# Substitutions in a nanobody against Regulator of nucleoside diphosphate kinase

The target is Regulator of nucleoside diphosphate kinase.

Target sequence: MKKKQIIVSQHDYDILKTLCYHAPGTDKLREELERALIRKTKIPEDVVRVNSLLQFKDERSGAVREVQLVLPAASNLQLGKLSILSPIGTALLGYSAGDVVDWEVPAGKTQLHILSVVNAEG

Starting nanobody, numbered sequentially rather than by an antibody scheme: QVQLQESGGGLVQAGGSLRLSCTTSGFTSDRLIMSWFRQAPGEEREFVGAISSRTGRTDYADSVKGRFTISRDNAKNTFYLQMNSLKTEDTAVYYCAKWVLTEDPDSGGGIDYWGQGTQVTVSS

Here is the predicted structure of the unmutated complex.
Amino acid sequence: MKKKQIIVSQHDYDILKTLCYHAPGTDKLREELERALIRKTKIPEDVVRVNSLLQFKDERSGAVREVQLVLPAASNLQLGKLSILSPIGTALLGYSAGDVVDWEVPAGKTQLHILSVVNAEG
Amino acid sequence: QVQLQESGGGLVQAGGSLRLSCTTSGFTSDRLIMSWFRQAPGEEREFVGAISSRTGRTDYADSVKGRFTISRDNAKNTFYLQMNSLKTEDTAVYYCAKWVLTEDPDSGGGIDYWGQGTQVTVSS
Repeated sequence: MKKKQIIVSQHDYDILKTLCYHAPGTDKLREELERALIRKTKIPEDVVRVNSLLQFKDERSGAVREVQLVLPAASNLQLGKLSILSPIGTALLGYSAGDVVDWEVPAGKTQLHILSVVNAEG
Repeated sequence: QVQLQESGGGLVQAGGSLRLSCTTSGFTSDRLIMSWFRQAPGEEREFVGAISSRTGRTDYADSVKGRFTISRDNAKNTFYLQMNSLKTEDTAVYYCAKWVLTEDPDSGGGIDYWGQGTQVTVSS
């Protein structure tokens, strides 16, 4: 199945490209960024970006999860702030509420259904 | 270390109500996600519902929506599962769980910590 083209702001693209240059283990994120639609104008409000608070469903278990995706320096797992470079961040960046994204875990393949995305600037 | 203790299980007639409690202890933040799961004999654990401590949002499995309510007592580090209009198919061991985020790539983003479970039996 053809993978959806992700949407990334120019600002986030520049930051994330720099982070990928300096951090190991970012090959998948770099690949996603290379095929991204880069927007210089406003990103739709339901698109997952840096600092998004999002809820998603793991379709295998039915469990609903909540995270805020942040830059690595702002990570705080006890406050629900997960690095955008994490496997979840890499998988969901640039997708929108309502999207179903394939995701592979050690126990097998699952799908993540994005239920809501909240971004600070409305 | 996170420790979770369920209580309040028992035998109840169909149509009845029961309230389960989950008390948390330890030094981790209880400000993220608390979930309830259940497991009937011979079946895999099934999601029942969750509450976000951060936003107050609750989510429920379709099979219990409208009958079960999750709430939190801020003063007691206690979460509740209020079960109304119980059916025989609600018979299961009920577990509370806390999903703790991790950056370990093998974990899938987080790890569930489980209580020991409390048996709920609904008779017809």

All structures and binding outcomes here are computed predictions, and none has been measured experimentally.

## 1. D106W

With D106W in the nanobody's CDR3, computed binding goes down sharply, so the starting design remains the current lead. The aspartate only grazes target P106. The tryptophan candidate cannot be placed on the target with confidence, so the idea that its ring is too bulky here is only an inference.

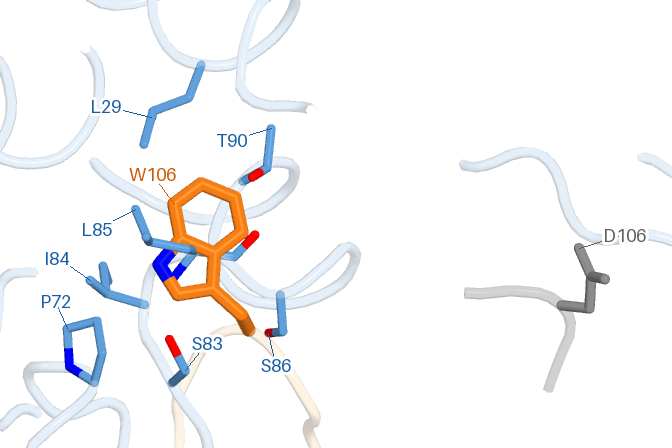
D106W laid onto the earlier design's pose near target S83, I84, L85 and S86, with the old side chain gray, the new one orange and target residues blue. Here and below, any dashes link polar atoms that lie close in one sampled model; some don't hold up in repeat predictions, and the text doesn't count them.

## 2. W99Y

W99Y, also in CDR3, ranks far lower and is dropped. The tryptophan lies against target R65 and V67, whereas tyrosine yields no reliable binding geometry. A smaller, more polar ring probably cannot cover the valine and the arginine's aliphatic stem as well.

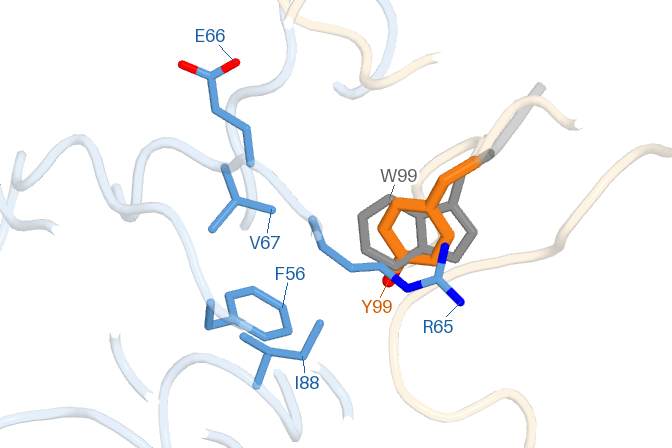
W99Y with target F56, R65, E66, V67 and I88.

## 3. I33Q

The predicted effect of I33Q in CDR1 is positive, and this candidate becomes the current lead. Isoleucine hardly reaches target E66. Glutamine hydrogen-bonds to the backbone of target V64 and E66 and rests against R65 and E66, while nanobody D106 settles onto target P106. The likely benefit is that an amide can satisfy exposed backbone groups on this target strand, which a hydrocarbon cannot do.

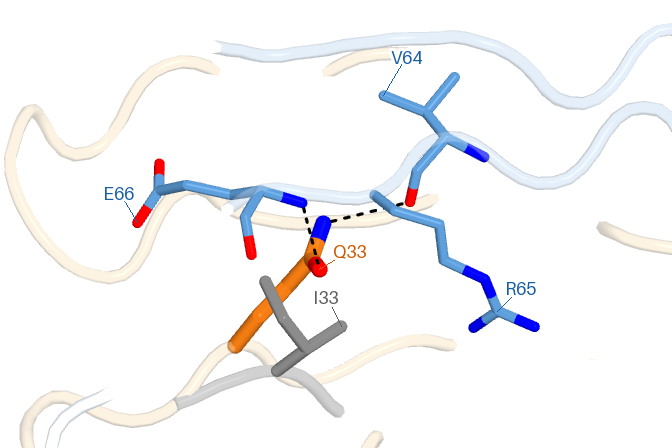
I33Q beside target V64, R65 and E66.

## 4. D112E

D112E in CDR3 leaves the ranking about where it was and is not kept. Either acid forms a salt bridge with target R65, so the pairing appears to accommodate an extra methylene without profiting from it.

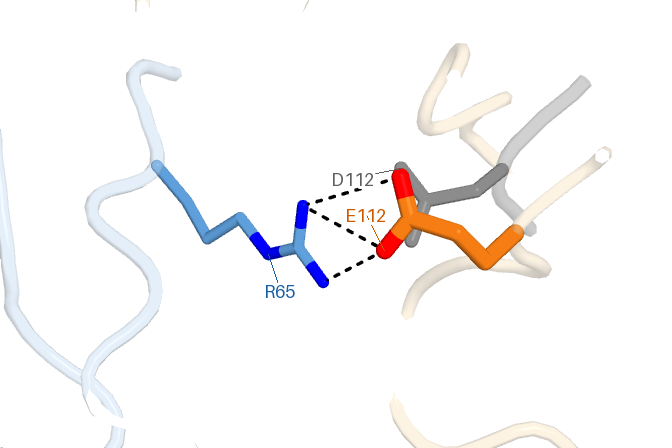
D112E and target R65.

## 5. W99F

Computed binding falls steeply with W99F, and the tryptophan stays. In the current lead it leans on target R65, but the phenylalanine candidate has no trustworthy placement. Since tyrosine fares similarly, its hydroxyl is unlikely to be the main problem. The position seems to need the size or shape of the indole.

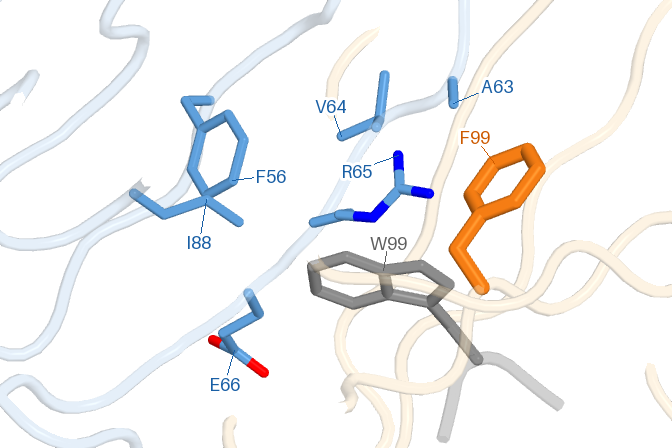
W99F among target F56, V64, R65, E66 and I88.

## 6. D59K

The CDR2 substitution D59K ranks about level with the current lead and is set aside. Lysine keeps the aspartate's contact with target V64 and also reaches L115, while nanobody R57 loses its hydrogen bond to target Q55. Tolerance of a charge reversal suggests that packing matters more than charge here.

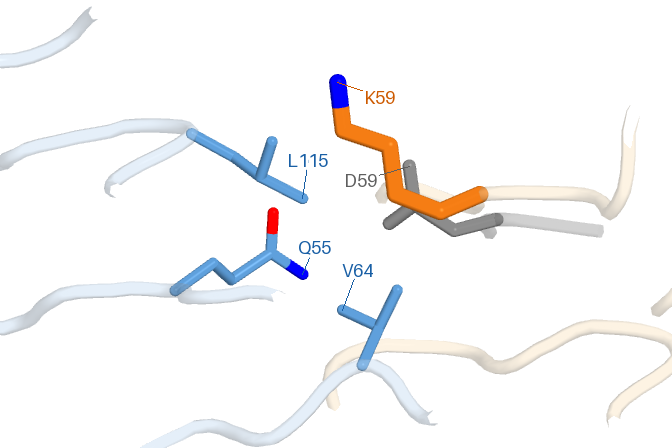
D59K near target Q55, V64 and L115.

## 7. L32F

L32F in CDR1 has little predicted effect, so leucine is retained. It only skims target G80, whereas phenylalanine sits against Q78 in the same loop. Laying a ring on a polar loop residue may bury too little nonpolar surface to matter.

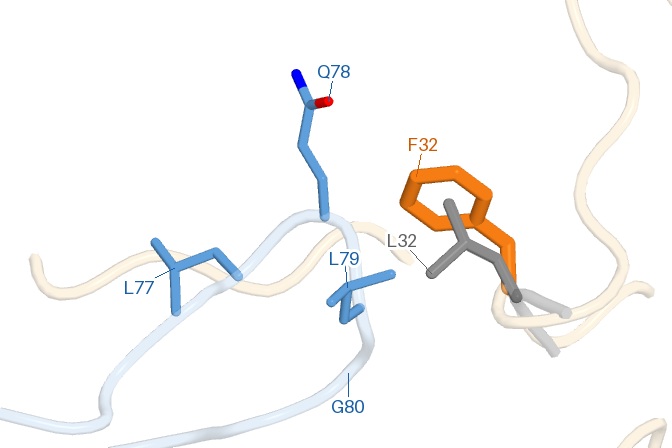
L32F alongside target L77, Q78, L79 and G80.

## 8. P105L

Computed binding holds steady with P105L in CDR3, and the current lead stands. Proline makes glancing contact with target P87 and P106. Leucine presses more fully on P87, and nanobody R57 gains packing against target S116, but these additions bring no evident advantage.

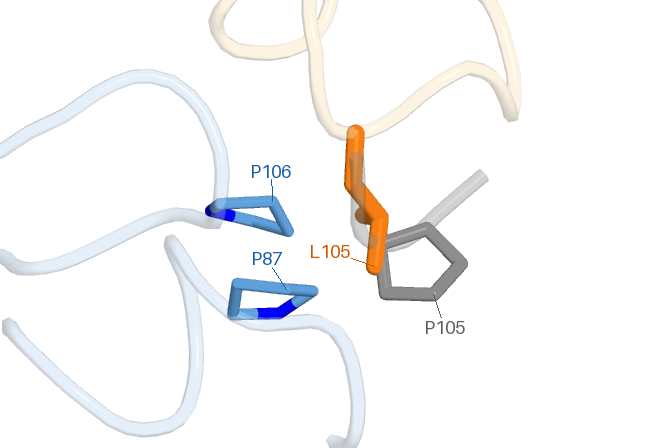
P105L with target P87 and P106.

## 9. G108V

G108V in CDR3 ranks higher and joins I33Q in the current lead. Glycine merely brushes target I88, W103 and V105, while valine nestles against target W103 and L112. Nearby, nanobody E103 trades target L77 for S86, and nanobody P105 engages target P87. Valine plausibly fills hydrophobic space that glycine leaves empty, and it may also restrain the loop.

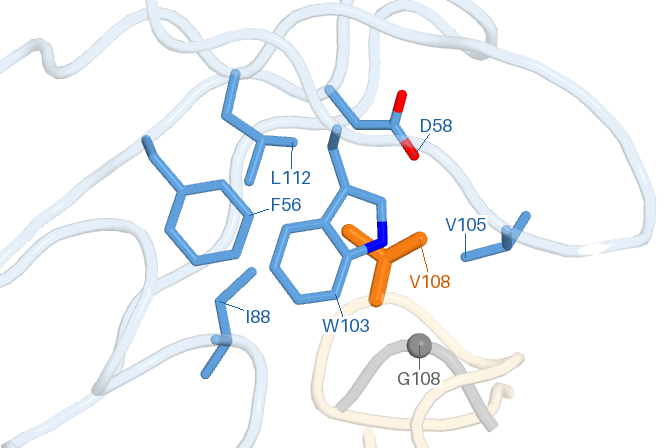
G108V among target I88, W103, V105 and L112.

## 10. Q33W

The predicted effect of Q33W is negative, so glutamine is kept. In the current lead it contacts target R65 and hydrogen-bonds to the E66 backbone. Tryptophan spreads over target V64, R65 and E66 and bonds to the V64 backbone instead. Elsewhere, nanobody R54 gains target L53, and nanobody P105 loses target P87. Broader coverage apparently does not replace an amide, which can both donate and accept hydrogen bonds along a strand.

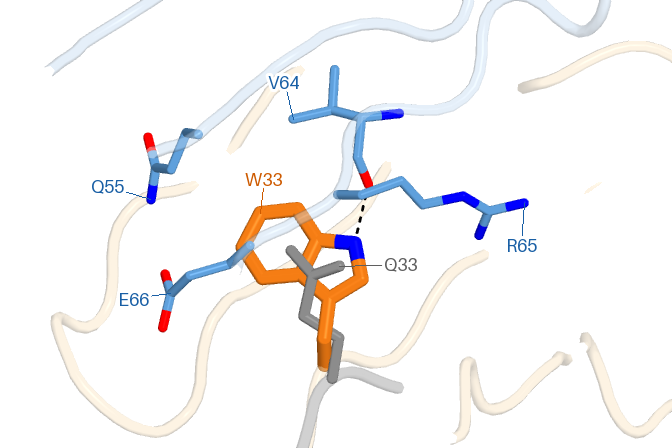
Q33W beside target Q55, V64, R65 and E66.

## 11. R31L

R31L in CDR1 makes no real difference to the ranking and is not carried forward. Both side chains lie on target L79, suggesting that arginine's charge is dispensable. Nanobody W99 and V108 gain contact with target F56, as does nanobody R54 with target L53. Against that, nanobody L32 and V108 let go of target Q78 and W103, respectively.

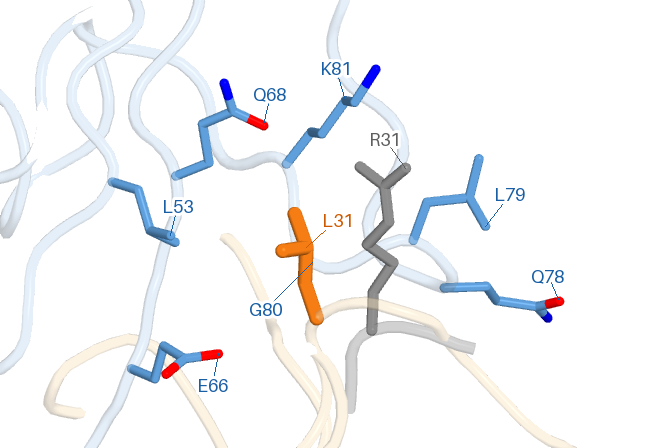
R31L near target L53, Q78, L79 and G80.

## 12. D30S

With D30S in CDR1, computed binding is essentially unchanged, and the aspartate stays. It sits at the fringe of target Q78, and serine finds no lasting partner. Nanobody W99 gains a hydrogen bond to the target E66 backbone and nanobody L101 reaches target L82, while CDR3 contacts with target P87 and L112 lapse. Position 30 itself looks peripheral.

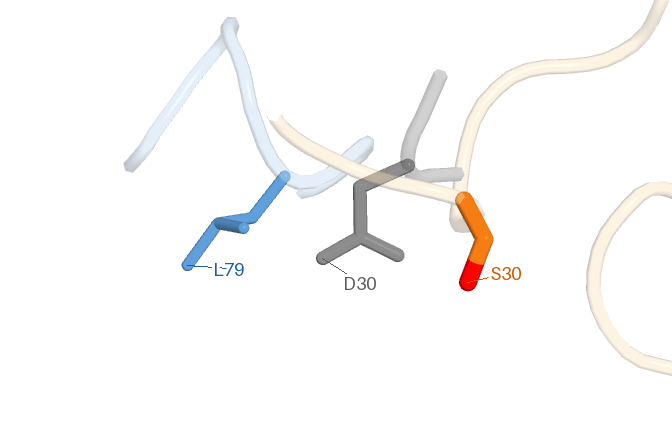
D30S and target L79.

## 13. R31G

R31G ranks on a par with the current lead and is not adopted. Arginine's packing against target L79 dwindles to a light touch on L79 and G80, and nanobody L32 leaves target Q78. New contacts from nanobody R54 to target L53, and from nanobody W99 and V108 to target F56, may compensate. Alternatively, the side chain at 31 may simply contribute little.

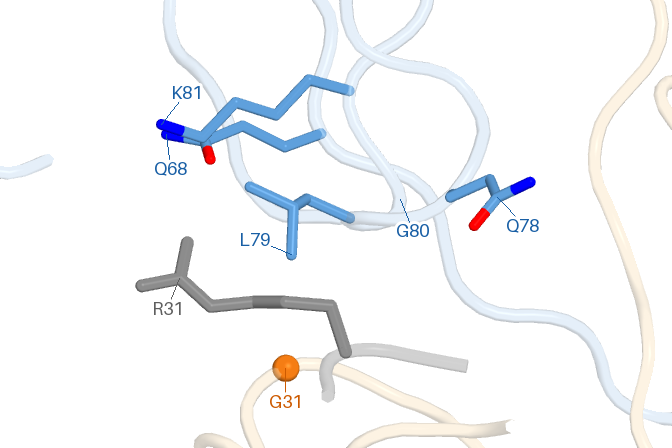
R31G with target Q68, Q78, L79, G80 and K81.

## 14. L101P

Computed binding goes up with L101P in CDR3, making I33Q/L101P/G108V the current lead. Proline preserves leucine's contacts with target V67, L77 and G80 and adds L82. Nanobody V100 and R54 pick up target L77 and L53, respectively, although nanobody V108 loses target L112. The compact ring may fit this nonpolar patch more closely, or its restricted backbone may hold CDR3 in a suitable shape.

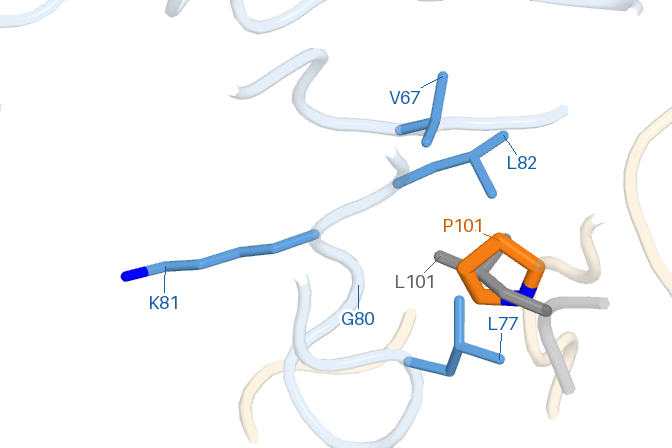
L101P among target V67, L77, G80, K81 and L82.

## 15. D59G

D59G ranks lower and is discarded. Aspartate rests on target V64, whereas glycine holds no stable contact. Nanobody Q33 also loses its packing against target E66, and nanobody R57 its hydrogen bond to target Q55. D59K loses that same bond without penalty, so the likelier cause is the missing packing or a more flexible backbone.

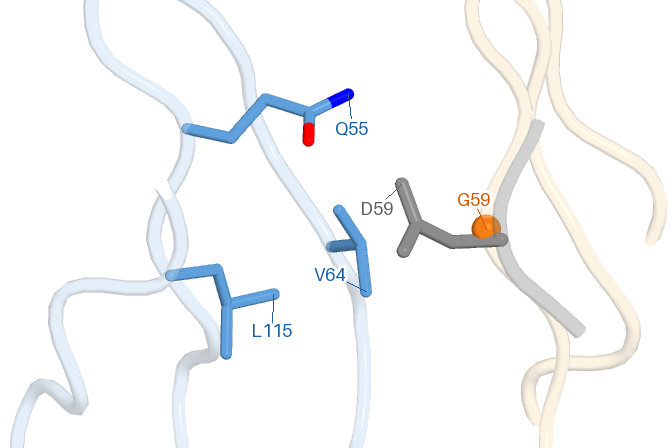
D59G near target Q55, V64 and L115.

## 16. D106I

The predicted effect of D106I is neutral, and the current lead is unchanged. Aspartate sits against target P106, while isoleucine only grazes V105 and P106. The acid therefore seems unnecessary, which points toward bulk as tryptophan's problem, although that substitution was made in a different background.

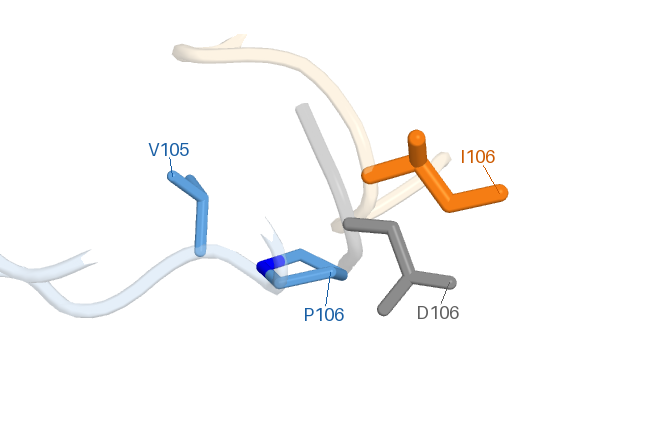
D106I beside target V105 and P106.

## 17. D112Q

D112Q neither raises nor lowers computed binding appreciably, so aspartate remains. The salt bridge to target R65 becomes a hydrogen bond, and nanobody R57 loses its bond to target Q55. Taken with D112E, this suggests that a polar partner for the arginine is enough, charged or not.

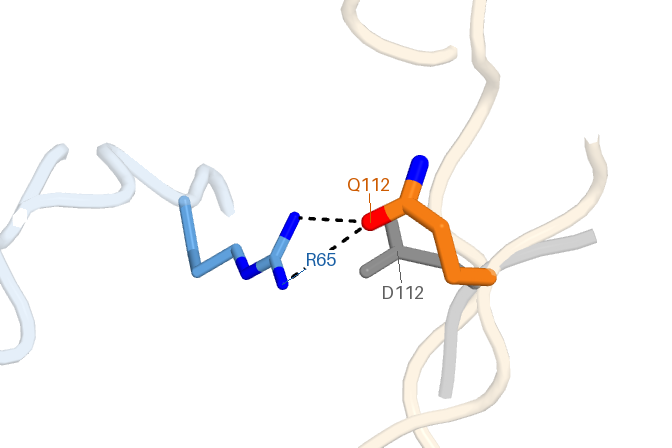
D112Q and target R65.

## The resulting design

The best candidate overall is I33Q/L101P/G108V: QVQLQESGGGLVQAGGSLRLSCTTSGFTSDRLQMSWFRQAPGEEREFVGAISSRTGRTDYADSVKGRFTISRDNAKNTFYLQMNSLKTEDTAVYYCAKWVPTEDPDSVGGIDYWGQGTQVTVSS

It ranks far higher than the starting design, and its interface is predicted with moderate confidence.

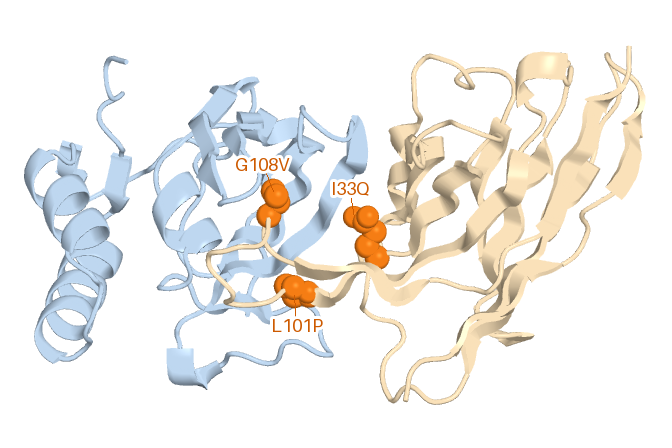
The whole final complex, with the target pale blue, the nanobody pale orange and the side chains that differ from the start as orange spheres.

## What the target wants from a binder

The predictions favor a binder that combines hydrogen bonding and packing along the target strand from G62 to V67. Glutamine at nanobody position 33 bonds to that strand's backbone and outranks both isoleucine and tryptophan. Nanobody W99 covers target F56, R65, E66 and V67. Position 59 does best with a side chain that reaches target V64, of either charge, and position 112 can meet target R65 with an acid or an amide. Framework F37 and F47 also lie on this strand, and CDR2 S52 and S53 hydrogen-bond to target E66, but no candidate tests their importance.

In CDR3, the predictions favor compact nonpolar side chains: proline at 101 against target V67, L77, G80 and L82, and valine at 108 against target W103 and, in the final model, D58. The substitutions tried at nanobody positions 30, 31, 32 and 105 change little, even when they add contact.

The choices to avoid, as far as predicted binding goes, are smaller aromatics at nanobody position 99, tryptophan at 33 or 106, and glycine at 59.